Q: Which surface of the target, a bacterial type II secretion system protein GspG C-terminal domain-containing protein, does this nanobody cover?

A: A patch toward the C-terminal end, made of short strands, loops and a little helix. The structures and the effect of every substitution are computed predictions, not measurements.

Q: The target sequence is: MKKFIIIFLIVLSFVSCSRKTKETYTKTVPNLPKKAKVLSDLVKLRTSLNSYKIQHNDSLPSSLSDFKLELYYKTDEYFVENGTVKSKHFPSL

The starting nanobody is: QVQLVESGGGLVQAGGSLRLSCAASGFTGILDWMRWYRQAPGKEREWVAAIRRRDGDAYYADSVKGRFTISRDNAKNTVYLQMNSLKPEDTAVYYCNVIIRPPGRLDVVYWGQGTQVTVSA

Backbone model:
Amino acid sequence: MKKFIIIFLIVLSFVSCSRKTKETYTKTVPNLPKKAKVLSDLVKLRTSLNSYKIQHNDSLPSSLSDFKLELYYKTDEYFVENGTVKSKHFPSL
Amino acid sequence: QVQLVESGGGLVQAGGSLRLSCAASGFTGILDWMRWYRQAPGKEREWVAAIRRRDGDAYYADSVKGRFTISRDNAKNTVYLQMNSLKPEDTAVYYCNVIIRPPGRLDVVYWGQGTQVTVSA
Repeated sequence: MKKFIIIFLIVLSFVSCSRKTKETYTKTVPNLPKKAKVLSDLVKLRTSLNSYKIQHNDSLPSSLSDFKLELYYKTDEYFVENGTVKSKHFPSL
Repeated sequence: QVQLVESGGGLVQAGGSLRLSCAASGFTGILDWMRWYRQAPGKEREWVAAIRRRDGDAYYADSVKGRFTISRDNAKNTVYLQMNSLKPEDTAVYYCNVIIRPPGRLDVVYWGQGTQVTVSA
């Protein structure tokens, strides 16, 4: 009984540690500067917007969230201006 | 109709300070972001700073970091730009800009008329 309890606690700690290690490793992979994360999102959004415009006679979507993209920031951080996607945080990009 | 009223521009010596204000009114929907841009003679308009109204999260162009501070007063729908350690290179017309989110529609951008800032050597 003591041996099984010890093994069970070690396994739980190891699983918890492994989960924290994976989550920590993911979070400790060099965190991109905010500007670089925004630029990555803009590339995805601009590509999707351009495809949408080609398919829809240059019309714009009702929302950027319709693209269902995996972004660093939520789509409400971005907007459409002059037929392209701009960042509210970094409009120069 | 949406109105943006800018003030606080003027002439100042290098090393001096100015505070710009811009009050937004007459909009429908959510006032989401308030921003400052500038345009120097013979140059393209460039972004200077931005602030999210909801939480006051603020962002700056590299050329003004540490010298300029953007802030807002939510009760007045007003954005401010505190400009310190001014340089002749900061001479420009400064434009206020807002992003409004109408219900169920894409965001809309409104521009102010601009206020002149002149920094003498």

Numbering is sequential along each chain, with no antibody scheme. Is a gain, loss or no change predicted from Arg35Trp, Arg52Asn and Leu106Tyr together?

A: A loss. These positions lie in CDR1, CDR2 and CDR3 respectively. Neither the start nor the variant docks convincingly, so contacts offer no explanation.

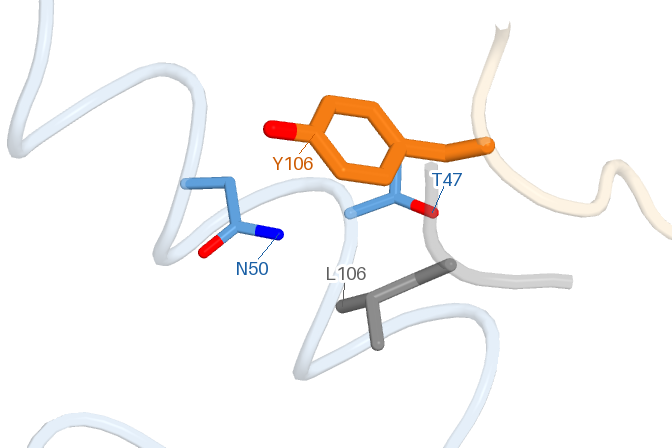
Leu106Tyr near target Thr47 and Asn50, with the old binder laid onto the new pose; close-ups show old side chains gray, new ones orange and target residues blue. Only one of the repeated predictions is pictured each time, with dashes for its possible hydrogen bonds; a bond that most other predictions lack is treated as absent in the text.

Q: Consider Arg105Glu. Does it raise, lower or preserve predicted binding?

A: It lowers it. This reverses a charge in CDR3, but there is no dependable pose in which to find a cause.

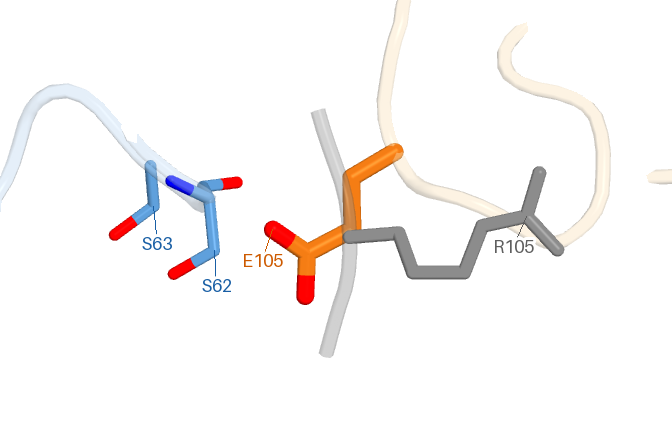
Arg105Glu with target Ser62 and Ser63.

Q: I only have budget for variants expected to improve binding. Does Arg101His qualify?

A: It doesn't; predicted binding goes down. Histidine makes this CDR3 side chain shorter and mostly neutral, and the docking stays uncertain.

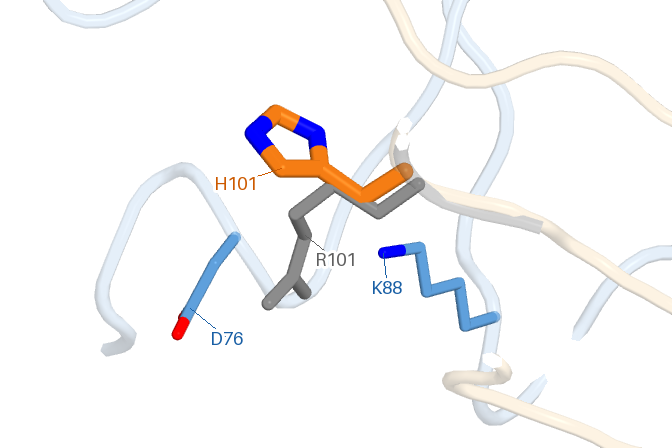
Arg101His with target Asp76 and Lys88.

Q: Could you tell me whether Arg35Tyr, Arg52Tyr and Ile99Leu together improve modelled affinity?

A: No, it drops. Two charges give way to aromatic rings and a CDR3 side chain changes its branching. No reliable pose emerges, and the three effects can't be separated.

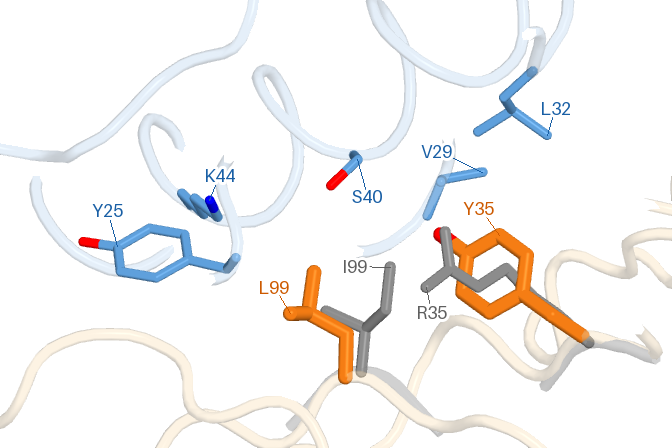
Arg35Tyr and Ile99Leu near target Tyr25, Val29, Leu32, Ser40 and Lys44, with the old binder laid onto the new pose.

Q: Is the Tyr59Leu variant predicted to bind more tightly than the running best, still the starting design?

A: Yes, far more tightly. A well-defined pose appears, with Leu59 in CDR2 resting against target His89. A compact nonpolar side chain may settle more easily against that ring in this background. This becomes the running best.

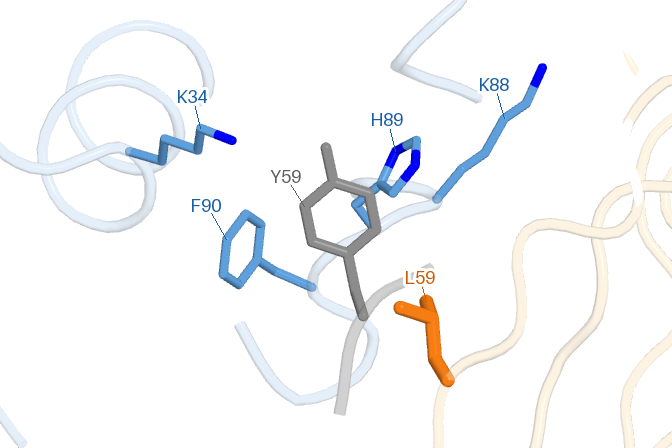
Tyr59Leu with target Lys34, Lys88, His89 and Phe90.

Q: Tighter or looser predicted binding after Trp33Ser, Arg105Thr and Val109Ile?

A: Much looser, and the pose becomes unreliable. In the running best, CDR1's Trp33 lies against target Lys88 and His89, Arg105 grazes target Ser62, and CDR3's Val109 meets target Phe79 and Glu81. Losing the broad tryptophan ring is a plausible cause, though it isn't isolated.

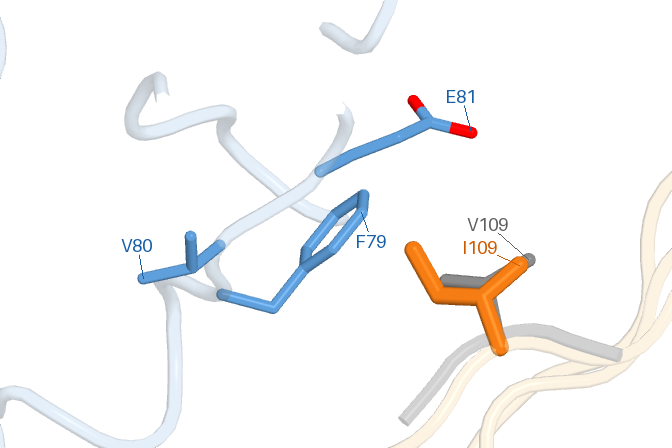
Val109Ile with target Phe79, Val80 and Glu81.

Q: Predicted gain, loss or no change from Arg35Lys?

A: A large loss. Arg35 forms a salt bridge with target Glu81, whereas the lysine variant has no trustworthy pose. Positive charge alone seems insufficient, and the reach or flat shape of the side chain may matter.

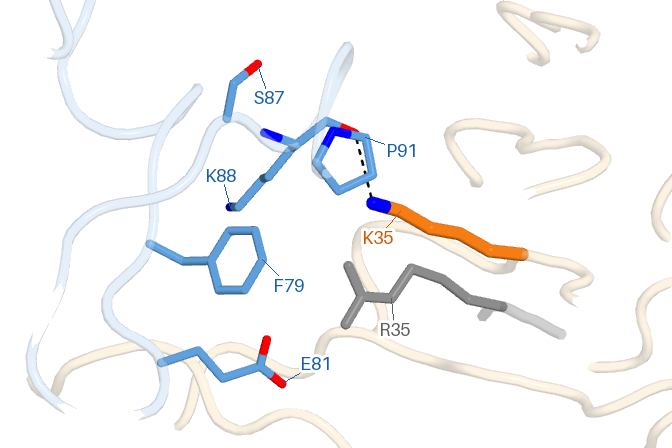
Arg35Lys with target Phe79, Glu81, Ser87, Lys88 and Pro91.

Q: Consider Arg101Phe. Is it expected to raise, lower or preserve binding?

A: It lowers it sharply. Arg101 sits near the like charge of target Lys88, so a neutral replacement might look helpful, yet the docking becomes uncertain. That contact doesn't explain the result.

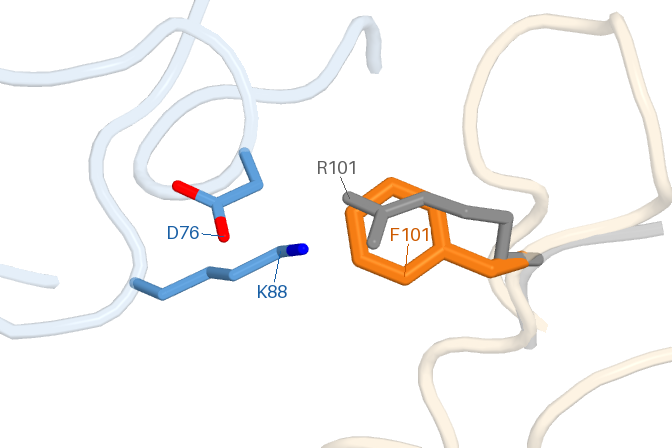
Arg101Phe near target Asp76 and Lys88, with the variant laid onto the earlier design's pose.

Q: Does Asp107Ser qualify as a predicted improvement?

A: It doesn't; modelled binding falls steeply. Asp107 in CDR3 forms a salt bridge with target Lys88 and leans on Phe79. Serine only brushes those two and Val80, and being short and uncharged, it can't replace the ion pair.

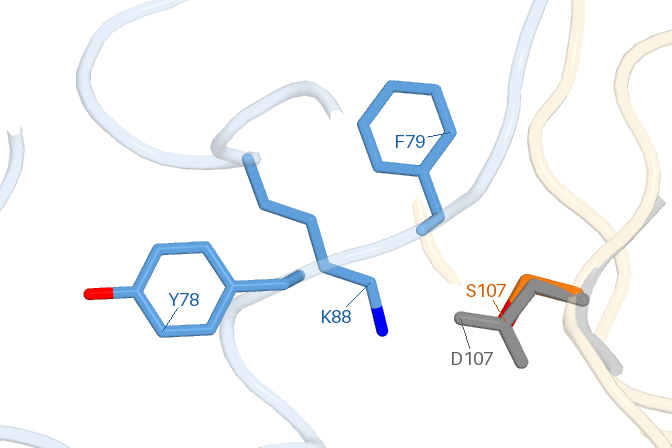
Asp107Ser with target Tyr78, Phe79 and Lys88.

Q: Would Arg101Lys improve the computed affinity?

A: Yes, it improves. Lysine, like arginine, sits near target Lys88, so the contacts don't account for the gain. Given the histidine and phenylalanine results, this position may prefer a flexible, positive side chain. Lys101 joins Leu59 in the running best.

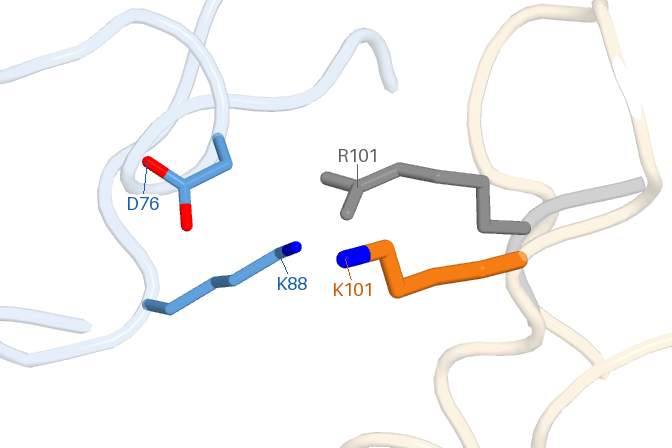
Arg101Lys with target Asp76 and Lys88.

Q: Is the Arg53Val variant modelled to bind more tightly than the running best?

A: No, it is essentially unchanged. Neither residue at this CDR2 position makes a consistent contact with the target, which probably explains the indifference. Arg53 stays.

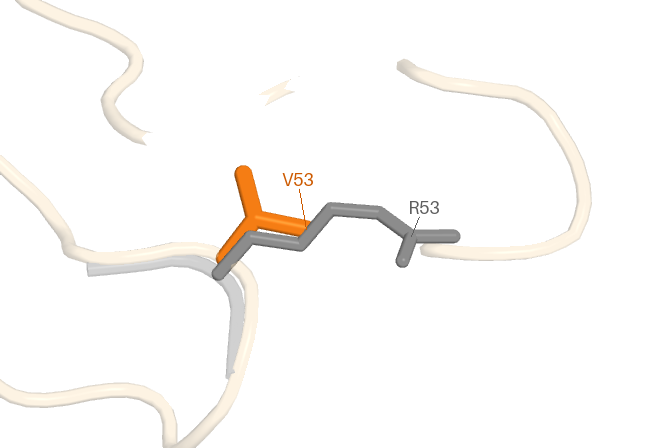
Arg53Val, with no target residue close enough to be drawn.

Q: Tighter or looser in the prediction after Asp32His, Leu59Gly and Asp107Asn?

A: Far looser, with no convincing pose. Asp32 in CDR1 and Asp107 both form salt bridges with target Lys88, and the replacements remove both negative charges. Glycine also strips away the side chain that meets target His89. Any of these could contribute.

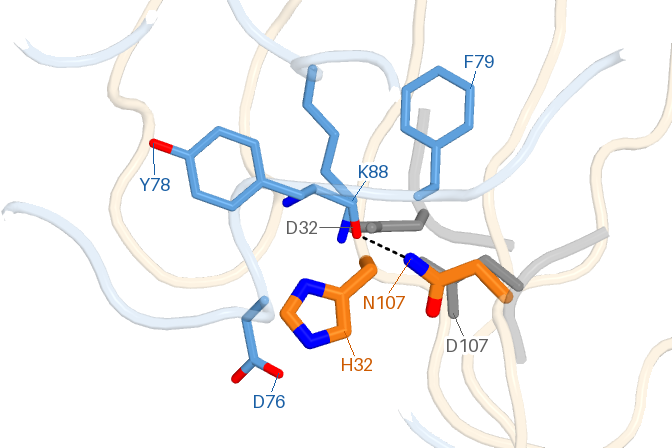
Asp107Asn and Asp32His with target Asp76, Tyr78, Phe79 and Lys88.

Q: And from Asp107Gly alone: a predicted gain, loss or no change?

A: A large loss, and the binder's placement becomes doubtful. Glycine has no side chain to pair with target Lys88 or touch Phe79, and it may loosen the loop. As with serine, the missing carboxylate is a likely cause.

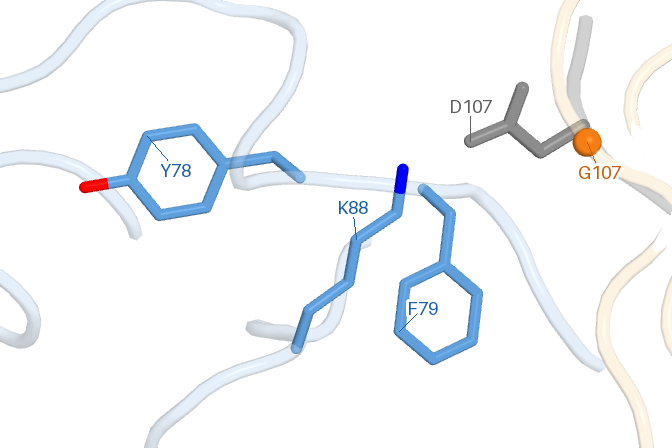
Asp107Gly near target Tyr78, Phe79 and Lys88, with the variant laid onto the earlier design's pose.

Q: Consider Arg52Thr. What happens to predicted binding?

A: It falls a long way. Arg52 only skims target His89, and threonine makes no lasting contact. The binder's Asp57 also loses its hydrogen bond to His89, which suggests that Arg52 helps organize CDR2 around that histidine.

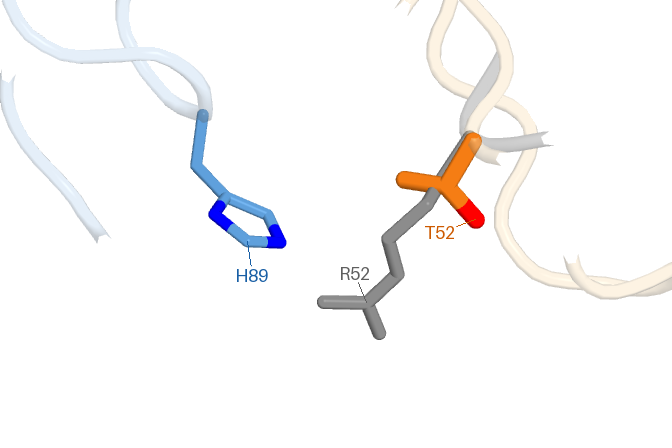
Arg52Thr with target His89.

Q: Do Arg35Tyr, Arg53Val and Pro102His together earn a place in my budget?

A: They do; predicted binding goes up. Position 35 trades its salt bridge with target Glu81 for a hydrogen bond to the backbone of Lys88 and packing against Lys88 and Pro91. Positions 53 and 102, the latter in CDR3, make no consistent target contact before or after. Elsewhere, the binder's Leu106 gains contact with target Val80, Lys101 no longer crowds target Lys88, and Asp107 loses its packing against target Phe79.

Tyr35 is a tempting explanation, but it isn't tested alone, and it also belongs to the earlier combination with Arg52Tyr and Ile99Leu that lost ground. All three substitutions carry forward.

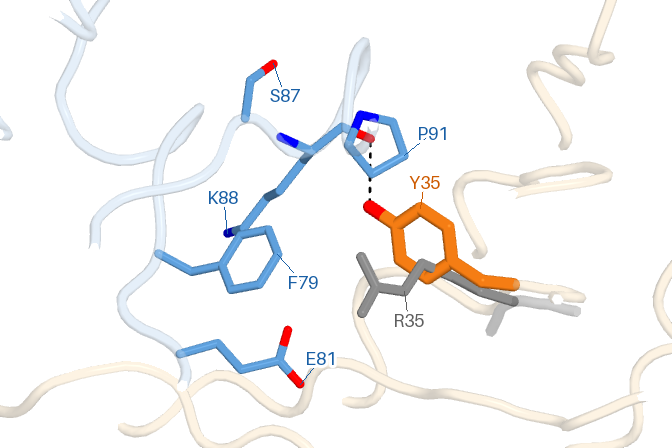
Arg35Tyr with target Phe79, Glu81, Ser87, Lys88 and Pro91.

Q: Could you tell me whether Leu59Tyr improves predicted affinity?

A: No, it holds steady. Tyrosine keeps the packing against target His89 and adds a hydrogen bond to it, as does the binder's Arg52, without a net benefit. Leucine's earlier advantage therefore seems to depend on the rest of the sequence. Leu59 stays.

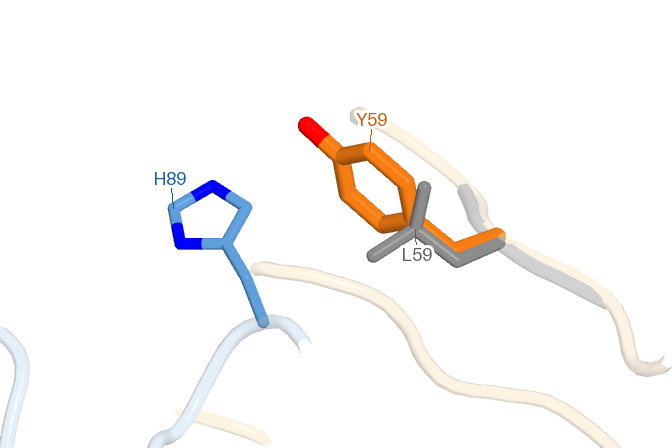
Leu59Tyr with target His89.

Q: Which design comes out best overall?

A: The one carrying Arg35Tyr, Arg53Val, Tyr59Leu, Arg101Lys and Pro102His. It has a confidently modelled interface and is predicted to bind far better than the start.

Its sequence is: QVQLVESGGGLVQAGGSLRLSCAASGFTGILDWMYWYRQAPGKEREWVAAIRVRDGDALYADSVKGRFTISRDNAKNTVYLQMNSLKPEDTAVYYCNVIIKHPGRLDVVYWGQGTQVTVSA

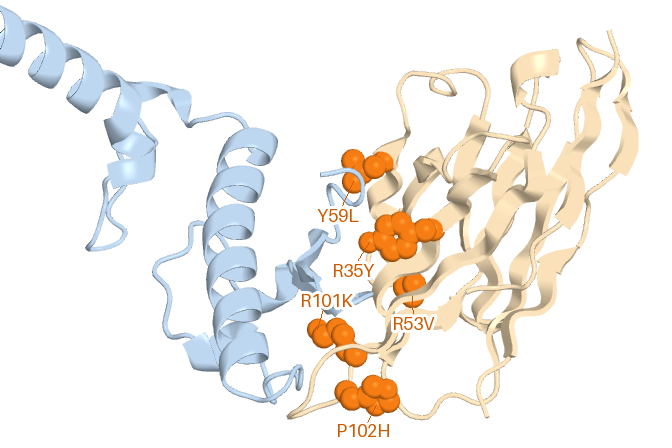
The whole final complex, with the target pale blue, the binder pale orange and side chains that differ from the start as orange spheres.

Q: What does this target want from a binder?

A: The predictions favor surrounding target Lys88, with acidic side chains at binder positions 32 and 107 for its charge, and Trp33, Tyr35 and Ile99 packed against it. Target His89 takes Trp33 and leucine at 59, or tyrosine in the final background, with Arg52 apparently in support.

Around that core, target Pro91 meets the rings of Tyr35 and framework Trp47. Target Phe79 meets the nonpolar Ile99 and Val109, while Val109 also touches target Glu81, which accepts a hydrogen bond from framework Trp111. Leu106 nestles among target Leu60, Ser62, Ser63 and Val80, with a backbone hydrogen bond to Ser62. Several of these roles rest on modelled contacts without a single-substitution test.

The predictions favor lysine at 101 and are indifferent between arginine and valine at 53. They argue against removing the acid at 107, putting lysine at 35 or threonine at 52, and placing histidine or phenylalanine at 101.